Interviewer: The target is NADH dehydrogenase [ubiquinone] 1 alpha subcomplex assembly factor 3, from Hyphomicrobiales.

Target sequence: MAERPSTPFLPRQVPVGGYSERFFHFAGMSHDGSLLALPSGMSAWPVESFSALTTSDLAPVIAEARAFDLLILGTGRDPAHLPERMKVALRNAGIRFELMPTPAAASTYNILLGEGRPVAAALIAF

Starting nanobody, numbered sequentially along the chain: DVQLVESGGGLVQPGGSLRLSCAASESLASLGTMAWYRQGPGEQRELVAVITTGGSTVYADSVKGRFTISRDNAKNMVYLLMSNLRPEDTAVYYCNRIEGSPWGQGTQVTVSS

This is the structural model for those sequences.
Amino acid sequence: MAERPSTPFLPRQVPVGGYSERFFHFAGMSHDGSLLALPSGMSAWPVESFSALTTSDLAPVIAEARAFDLLILGTGRDPAHLPERMKVALRNAGIRFELMPTPAAASTYNILLGEGRPVAAALIAF
Amino acid sequence: DVQLVESGGGLVQPGGSLRLSCAASESLASLGTMAWYRQGPGEQRELVAVITTGGSTVYADSVKGRFTISRDNAKNMVYLLMSNLRPEDTAVYYCNRIEGSPWGQGTQVTVSS
């Protein structure tokens, strides 16, 4: 079984201040690797690439489905499609989602967060 | 209230190393995400390194590659291994839970030739 997510780096969502060369920058710090920005906070997401993504990797997002209206899923460098089984899992949890390359996803998340919209982001590093 | 005791500071030459320790009065598992902060002369306290219960870390850009945060839940200890120290690392170093209070006394690190 995949290891459960630990406590977040920060206990609240913050803007992603930048993304460069596999690092996400936020709150004056940098994280090497994929990132979850959920209502509960900013956390490491142990997913190495979009092609390695499994349905169980979505569990932390689904666990908070009642706390946000839209999931922004960053697919890495290139646009990508979710397998149908993952779309069904998100749909069954009542989660609306949009896919886009990770840099665009981070920017979209920042805009929606700044507008006060309940949003989640799951960002694949590349 | 959680009590946090920092130790291991001292005077060191540029390029030197120090290991800071933080003893917590409560279980680290219950405290959650832990962090080291520092405050230089006349400056605001700033976040230096963060470690989650699962061992994931983030670092301030100014220390990345030189500092390593670690935790030992069995001993209720958080550590900061500092290497290749620079004069700008001179500060009082504090540990705490992320965005927590109150603060301990801190431990002074002075990097000077």

Designer: All structures and outcomes here are computed predictions, untested by experiment.

Interviewer: What does Thr33Tyr+Thr53Leu do to the nanobody?

Designer: It is predicted to destabilize the complex greatly, so the starting design remains the incumbent, our best so far. Thr33 in CDR1 and Thr53 in CDR2 both hydrogen-bond to target Thr7, and Thr33 also contacts target Pro8 and Phe9. Bulkier replacements may not fit, but the variant has no reliable placement, and neither swap can be blamed alone.

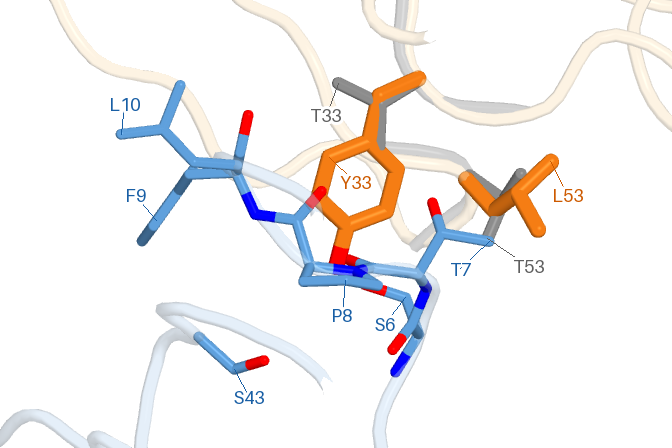
Thr33Tyr+Thr53Leu overlaid on the incumbent's pose near target Thr7, Pro8 and Phe9, with old side chains gray, new ones orange and target residues blue. Each close-up shows one of several predicted models, with close polar atoms joined by dashes; a bond that most other predictions lack is treated as absent in the text.

Interviewer: And Ser56Gln, in CDR2?

Designer: This swap is predicted to stabilize the complex and gives a new incumbent. Serine only rests against target Phe9. Glutamine keeps that contact, reaches target Ala44 and hydrogen-bonds to target Ser6, suggesting that a longer, neutral polar side chain suits this spot.

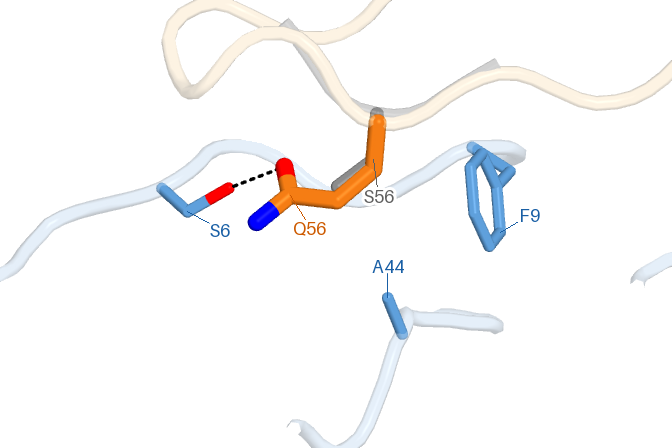
Ser56Gln beside target Ser6, Phe9 and Ala44.

Interviewer: What about Glu99Gln, in CDR3?

Designer: The prediction is a large destabilization. Glu99 lies against target Pro11 and forms a salt bridge with target Arg12. With glutamine, the binder's position becomes uncertain. The shape is nearly identical, so the lost negative charge is the likely cause.

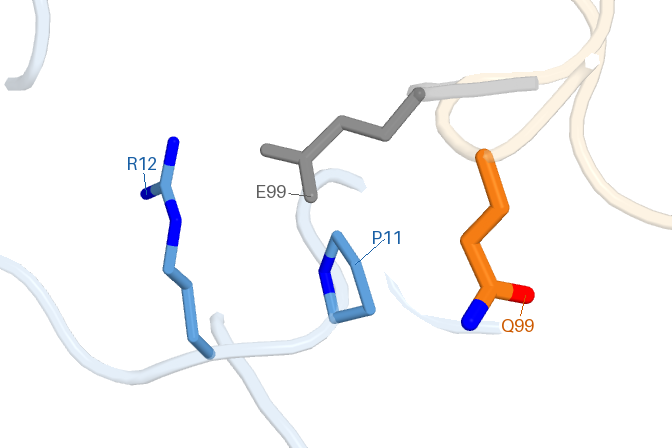
Glu99Gln overlaid on the incumbent's pose near target Pro11 and Arg12.

Interviewer: How does Ala29Val+Thr33Ser fare in CDR1?

Designer: The pair is predicted to destabilize the complex. Ala29 has no steady contact, and valine only grazes target Arg4. Ser33 still hydrogen-bonds to target Thr7 and Pro8 but loses Phe9, perhaps for want of threonine's methyl group. Binder Val50 also leaves target Met29, and binder Thr53 loses a hydrogen bond to Thr7.

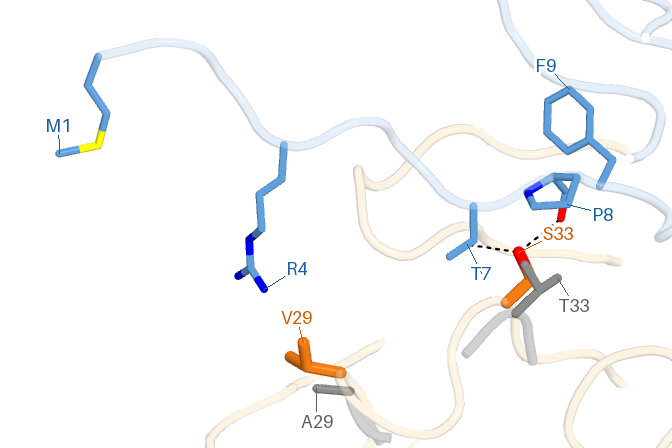
Ala29Val+Thr33Ser with target Arg4, Thr7, Pro8 and Phe9.

Interviewer: And Thr53His+Thr57Leu, both in CDR2?

Designer: Strong destabilization is predicted, with no dependable binding arrangement. Thr57 only brushes target Phe9 and His31, whereas Thr53 grips target Thr7 through backbone and side chain. That makes position 53 the likelier culprit, though the swaps aren't separated.

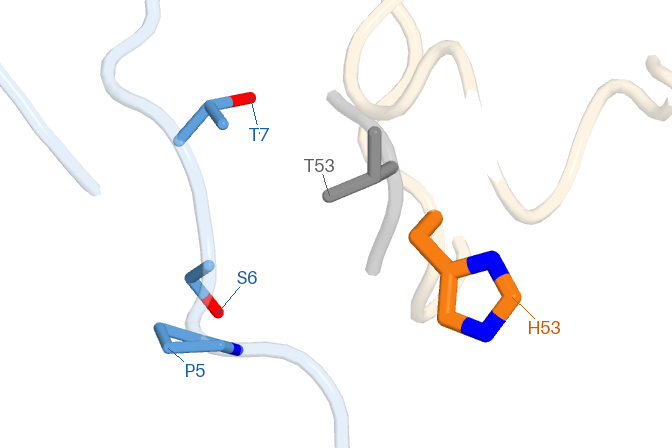
Thr53His near target Pro5, Ser6 and Thr7.

Interviewer: What happens with Val58Ser+Tyr59His, further along CDR2?

Designer: This design is predicted to destabilize the complex. Val58 sits against target Phe9, Met29, Ser30 and His31. Serine keeps Phe9 and hydrogen-bonds to Ser30's backbone but loses Met29 and His31; a hydroxyl may suit this largely greasy patch poorly. His59 preserves tyrosine's backbone bond to target Ser30.

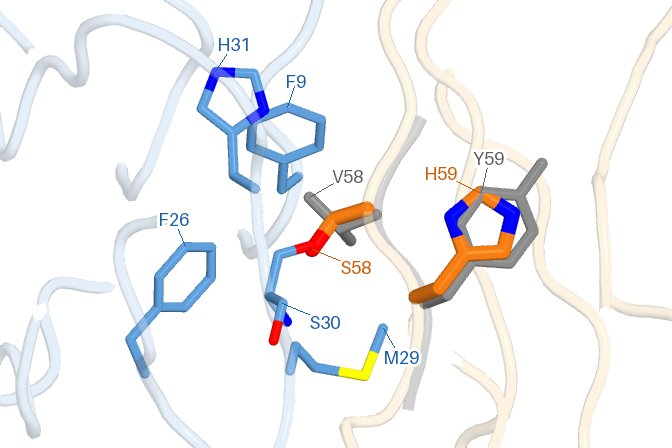
Val58Ser+Tyr59His with target Phe9, Met29, Ser30 and His31.

Interviewer: And Thr53Arg alone?

Designer: It is predicted to destabilize the complex severely. Arginine lies against target Arg4 and Thr7 but makes none of threonine's hydrogen bonds. Binder Thr33 also loses target Phe9, and binder Gln56 its bond to target Ser6. The long side chain probably disturbs the local fit, and the positive charge on Arg4 may repel it.

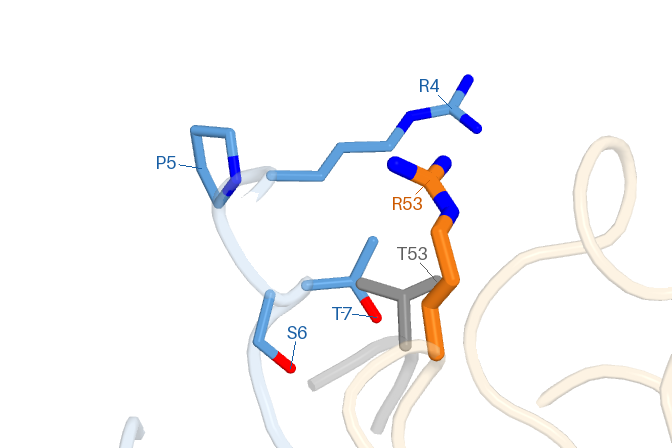
Thr53Arg beside target Arg4, Ser6 and Thr7.

Interviewer: What comes of Thr57Ser+Tyr59Asp?

Designer: The complex is predicted to be destabilized. Ser57 still skims target Phe9, losing only a faint contact with His31, and Asp59 retains the backbone bond to target Ser30. Such small contact changes don't explain the result.

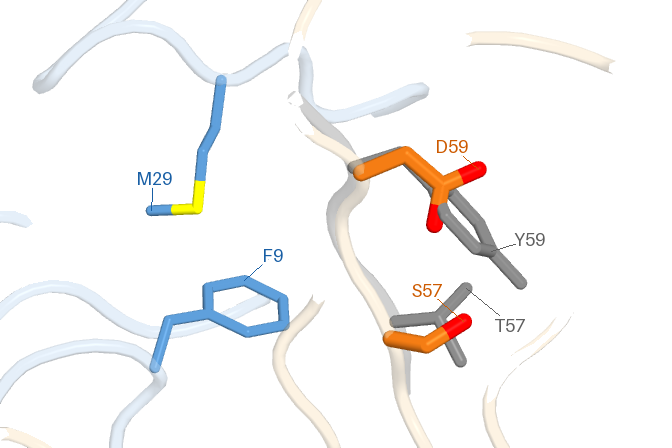
Thr57Ser+Tyr59Asp near target Phe9 and Met29.

Interviewer: How about Thr53Ser+Glu99Pro?

Designer: Together they are predicted to destabilize the complex sharply, leaving its geometry unresolved. Serine retains a hydroxyl that could serve target Thr7, but proline cannot form Glu99's salt bridge with target Arg12. Given Glu99Gln, that loss might suffice, so serine's own effect is unknown.

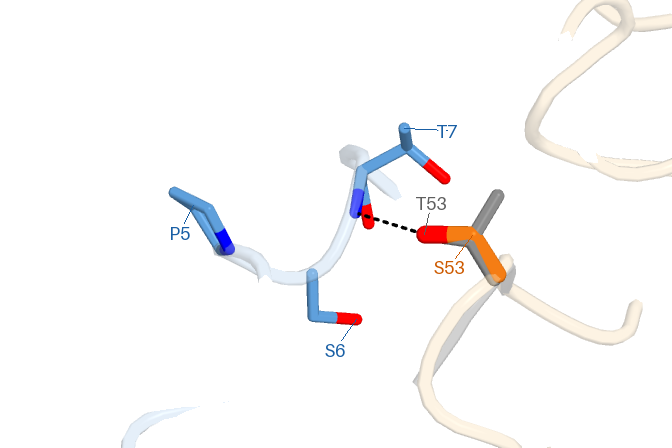
Thr53Ser near target Pro5, Ser6 and Thr7.

Interviewer: And Thr52Leu, in CDR2?

Designer: A large destabilization is predicted here. Thr52 nestles against target Thr7 and Phe9, while the leucine variant finds no trustworthy pose. Space there may be too tight for a larger side chain.

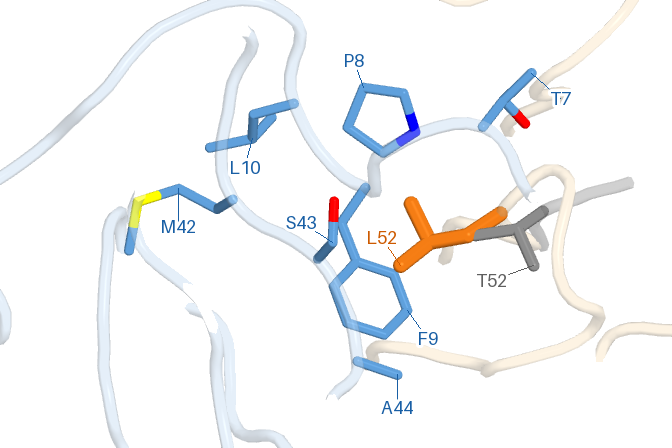
Thr52Leu overlaid on the incumbent's pose near target Thr7, Pro8 and Phe9.

Interviewer: What does Gly55Arg+Ile98Val do?

Designer: It is predicted to stabilize the complex and becomes the incumbent, with Gln56 retained. Neither glycine nor arginine at CDR2 position 55 steadily contacts the target. In CDR3, Ile98 presses against target Leu10 and Pro11, whereas valine touches them and Phe9 only lightly. Binder Glu99 gains packing against target Arg12, perhaps because its neighbor is smaller, but neither swap can take sole credit.

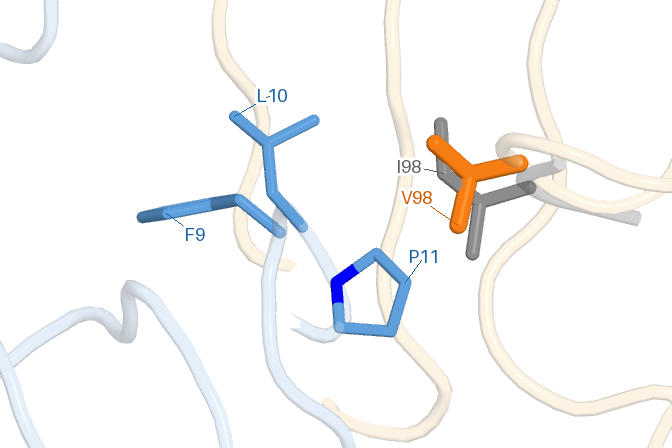
Ile98Val beside target Phe9, Leu10 and Pro11.

Interviewer: And Thr53Leu on its own?

Designer: Leucine is predicted to destabilize the complex. Its backbone still hydrogen-bonds to target Thr7 and its side chain rests there, but threonine's hydroxyl bonds are gone. Binder Gly54 also loses its bond to target Ser6, although binder Val98 settles against target Leu10. Nonpolar contact apparently cannot replace this polar network.

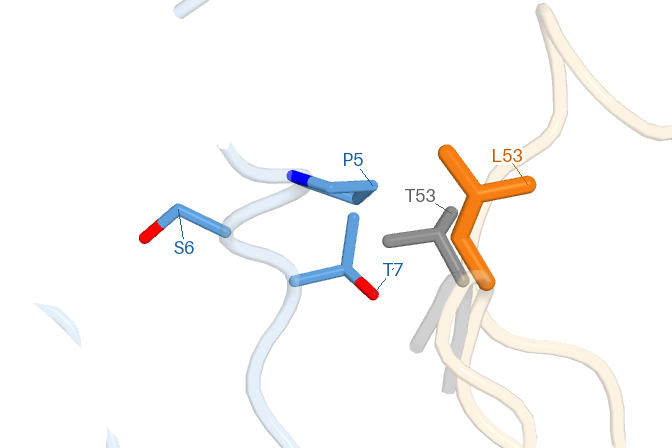
Thr53Leu near target Pro5, Ser6 and Thr7.

Interviewer: What about Gln56Arg?

Designer: That swap is predicted to destabilize the complex heavily. Arginine keeps glutamine's contacts with target Phe9 and Ala44 but drops the hydrogen bond to Ser6. Serine lacked that bond too, so the extra bulk or charge probably contributes.

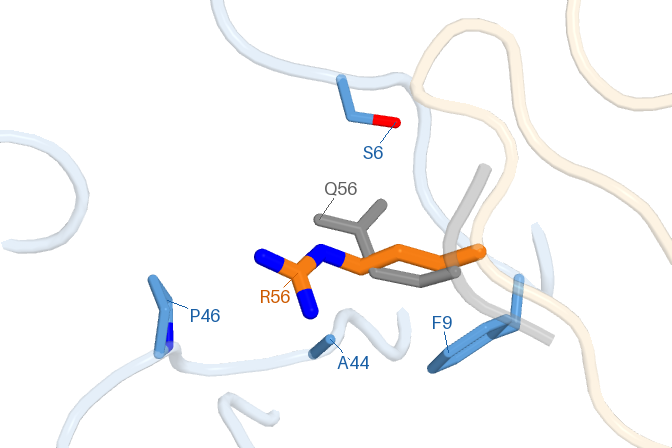
Gln56Arg with target Ser6, Phe9 and Ala44.

Interviewer: And Thr52Arg+Tyr59Asp?

Designer: The predicted destabilization is large. Arg52 keeps target Phe9 but trades threonine's bond to Ser6 and packing against Thr7 for a bond to Thr7's backbone. Asp59 keeps the backbone link to target Ser30. Binder Thr33 and Thr57 gain hydrogen bonds, yet Thr33 loses Phe9 and binder Thr53 loses bonds to Thr7. Crowding at 52 is plausible, though Asp59 also appeared in an earlier unfavorable design.

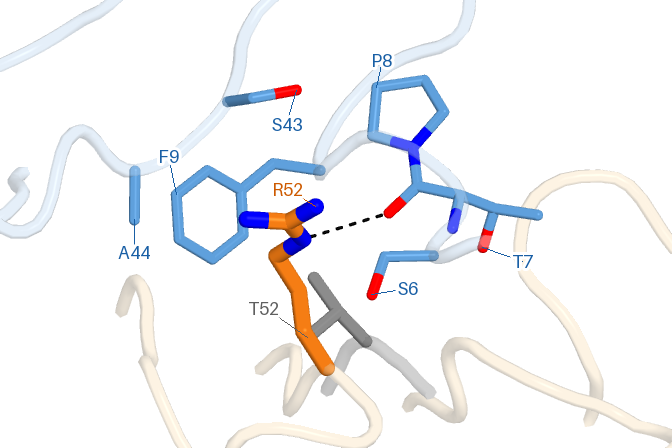
Thr52Arg near target Ser6, Thr7 and Phe9.

Interviewer: How does Val58Ala+Tyr59Leu fare?

Designer: The pair is predicted to stabilize the complex and joins the earlier retained swaps in a new incumbent. Alanine gives up valine's contacts with target Ser30 and His31 but, unlike serine, keeps both Phe9 and Met29. Leu59 maintains the backbone bond to Ser30. Binder Thr33, Thr57 and Asp61 gain hydrogen bonds to target Thr7, His31 and His25, respectively, while binder Glu99 loses its extra packing against Arg12. Smaller side chains may let the surfaces settle closer, though the swaps aren't separated.

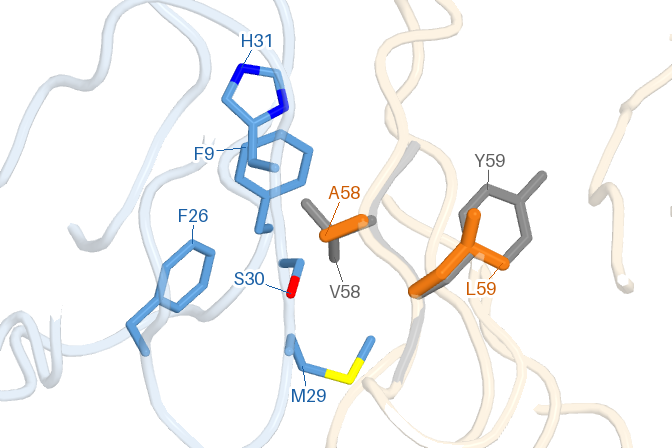
Val58Ala+Tyr59Leu with target Phe9, Met29, Ser30 and His31.

Interviewer: And Thr52Asp+Leu59Tyr?

Designer: Predicted stability is essentially unchanged, so the incumbent stays. Asp52 keeps target Phe9 but loses Ser6 and Thr7, and Tyr59 makes the same backbone bond as leucine. Binder Thr33 shifts from target Pro8 and Phe9 toward Thr7, and binder Val50 loses target Met29. Aspartate may be tolerated because it is compact, unlike leucine or arginine.

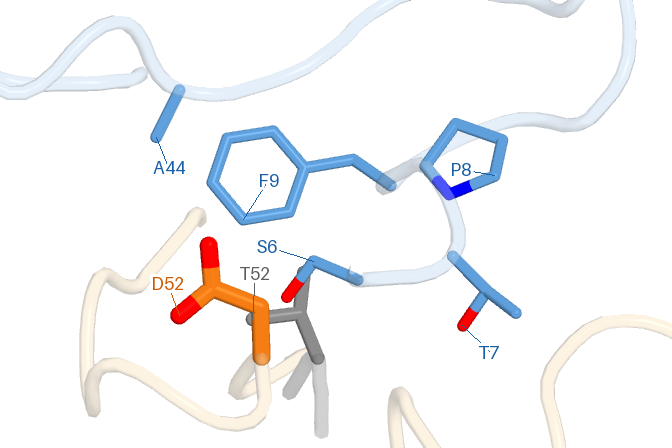
Thr52Asp near target Ser6, Thr7 and Phe9.

Interviewer: Which design is best overall?

Designer: The one carrying Gly55Arg+Ser56Gln+Val58Ala+Tyr59Leu+Ile98Val. It is predicted to stabilize the complex greatly relative to the start, with a confidently modelled interface.

Final sequence: DVQLVESGGGLVQPGGSLRLSCAASESLASLGTMAWYRQGPGEQRELVAVITTGRQTALADSVKGRFTISRDNAKNMVYLLMSNLRPEDTAVYYCNRVEGSPWGQGTQVTVSS

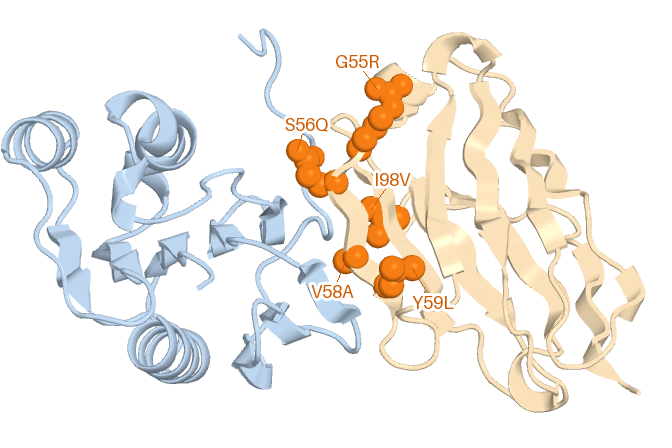
The whole final complex, with the target pale blue, the binder pale orange and side chains that differ from the start as orange spheres.

Interviewer: What does this target want from a binder?

Designer: The predictions favor compact polar residues along the target's loop from Ser6 to Phe9: threonine at binder positions 33 and 53, and threonine or possibly aspartate at 52. Glutamine suits binder position 56, against target Phe9 and Ala44, although its bond to Ser6 is absent from the final model. Binder Glu99 supplies the negative charge for target Arg12.

Target Phe9 and Met29 favor nonpolar partners, with binder Val50 and a small residue such as Ala58 meeting both, and framework Leu47 meeting Met29. Binder positions 57 and 59 bond through their backbones to target His31 and Ser30, with leucine or tyrosine acceptable at 59. Framework Asp61 and Lys64 extend the interface to target His25 and Phe23.

The predictions argue against bulky residues at binder positions 52 and 53, arginine at 56 and losing the charge at 99. Less certainly, since they came only in pairs, they disfavor tyrosine or serine at 33, serine at 58 and aspartate at 59.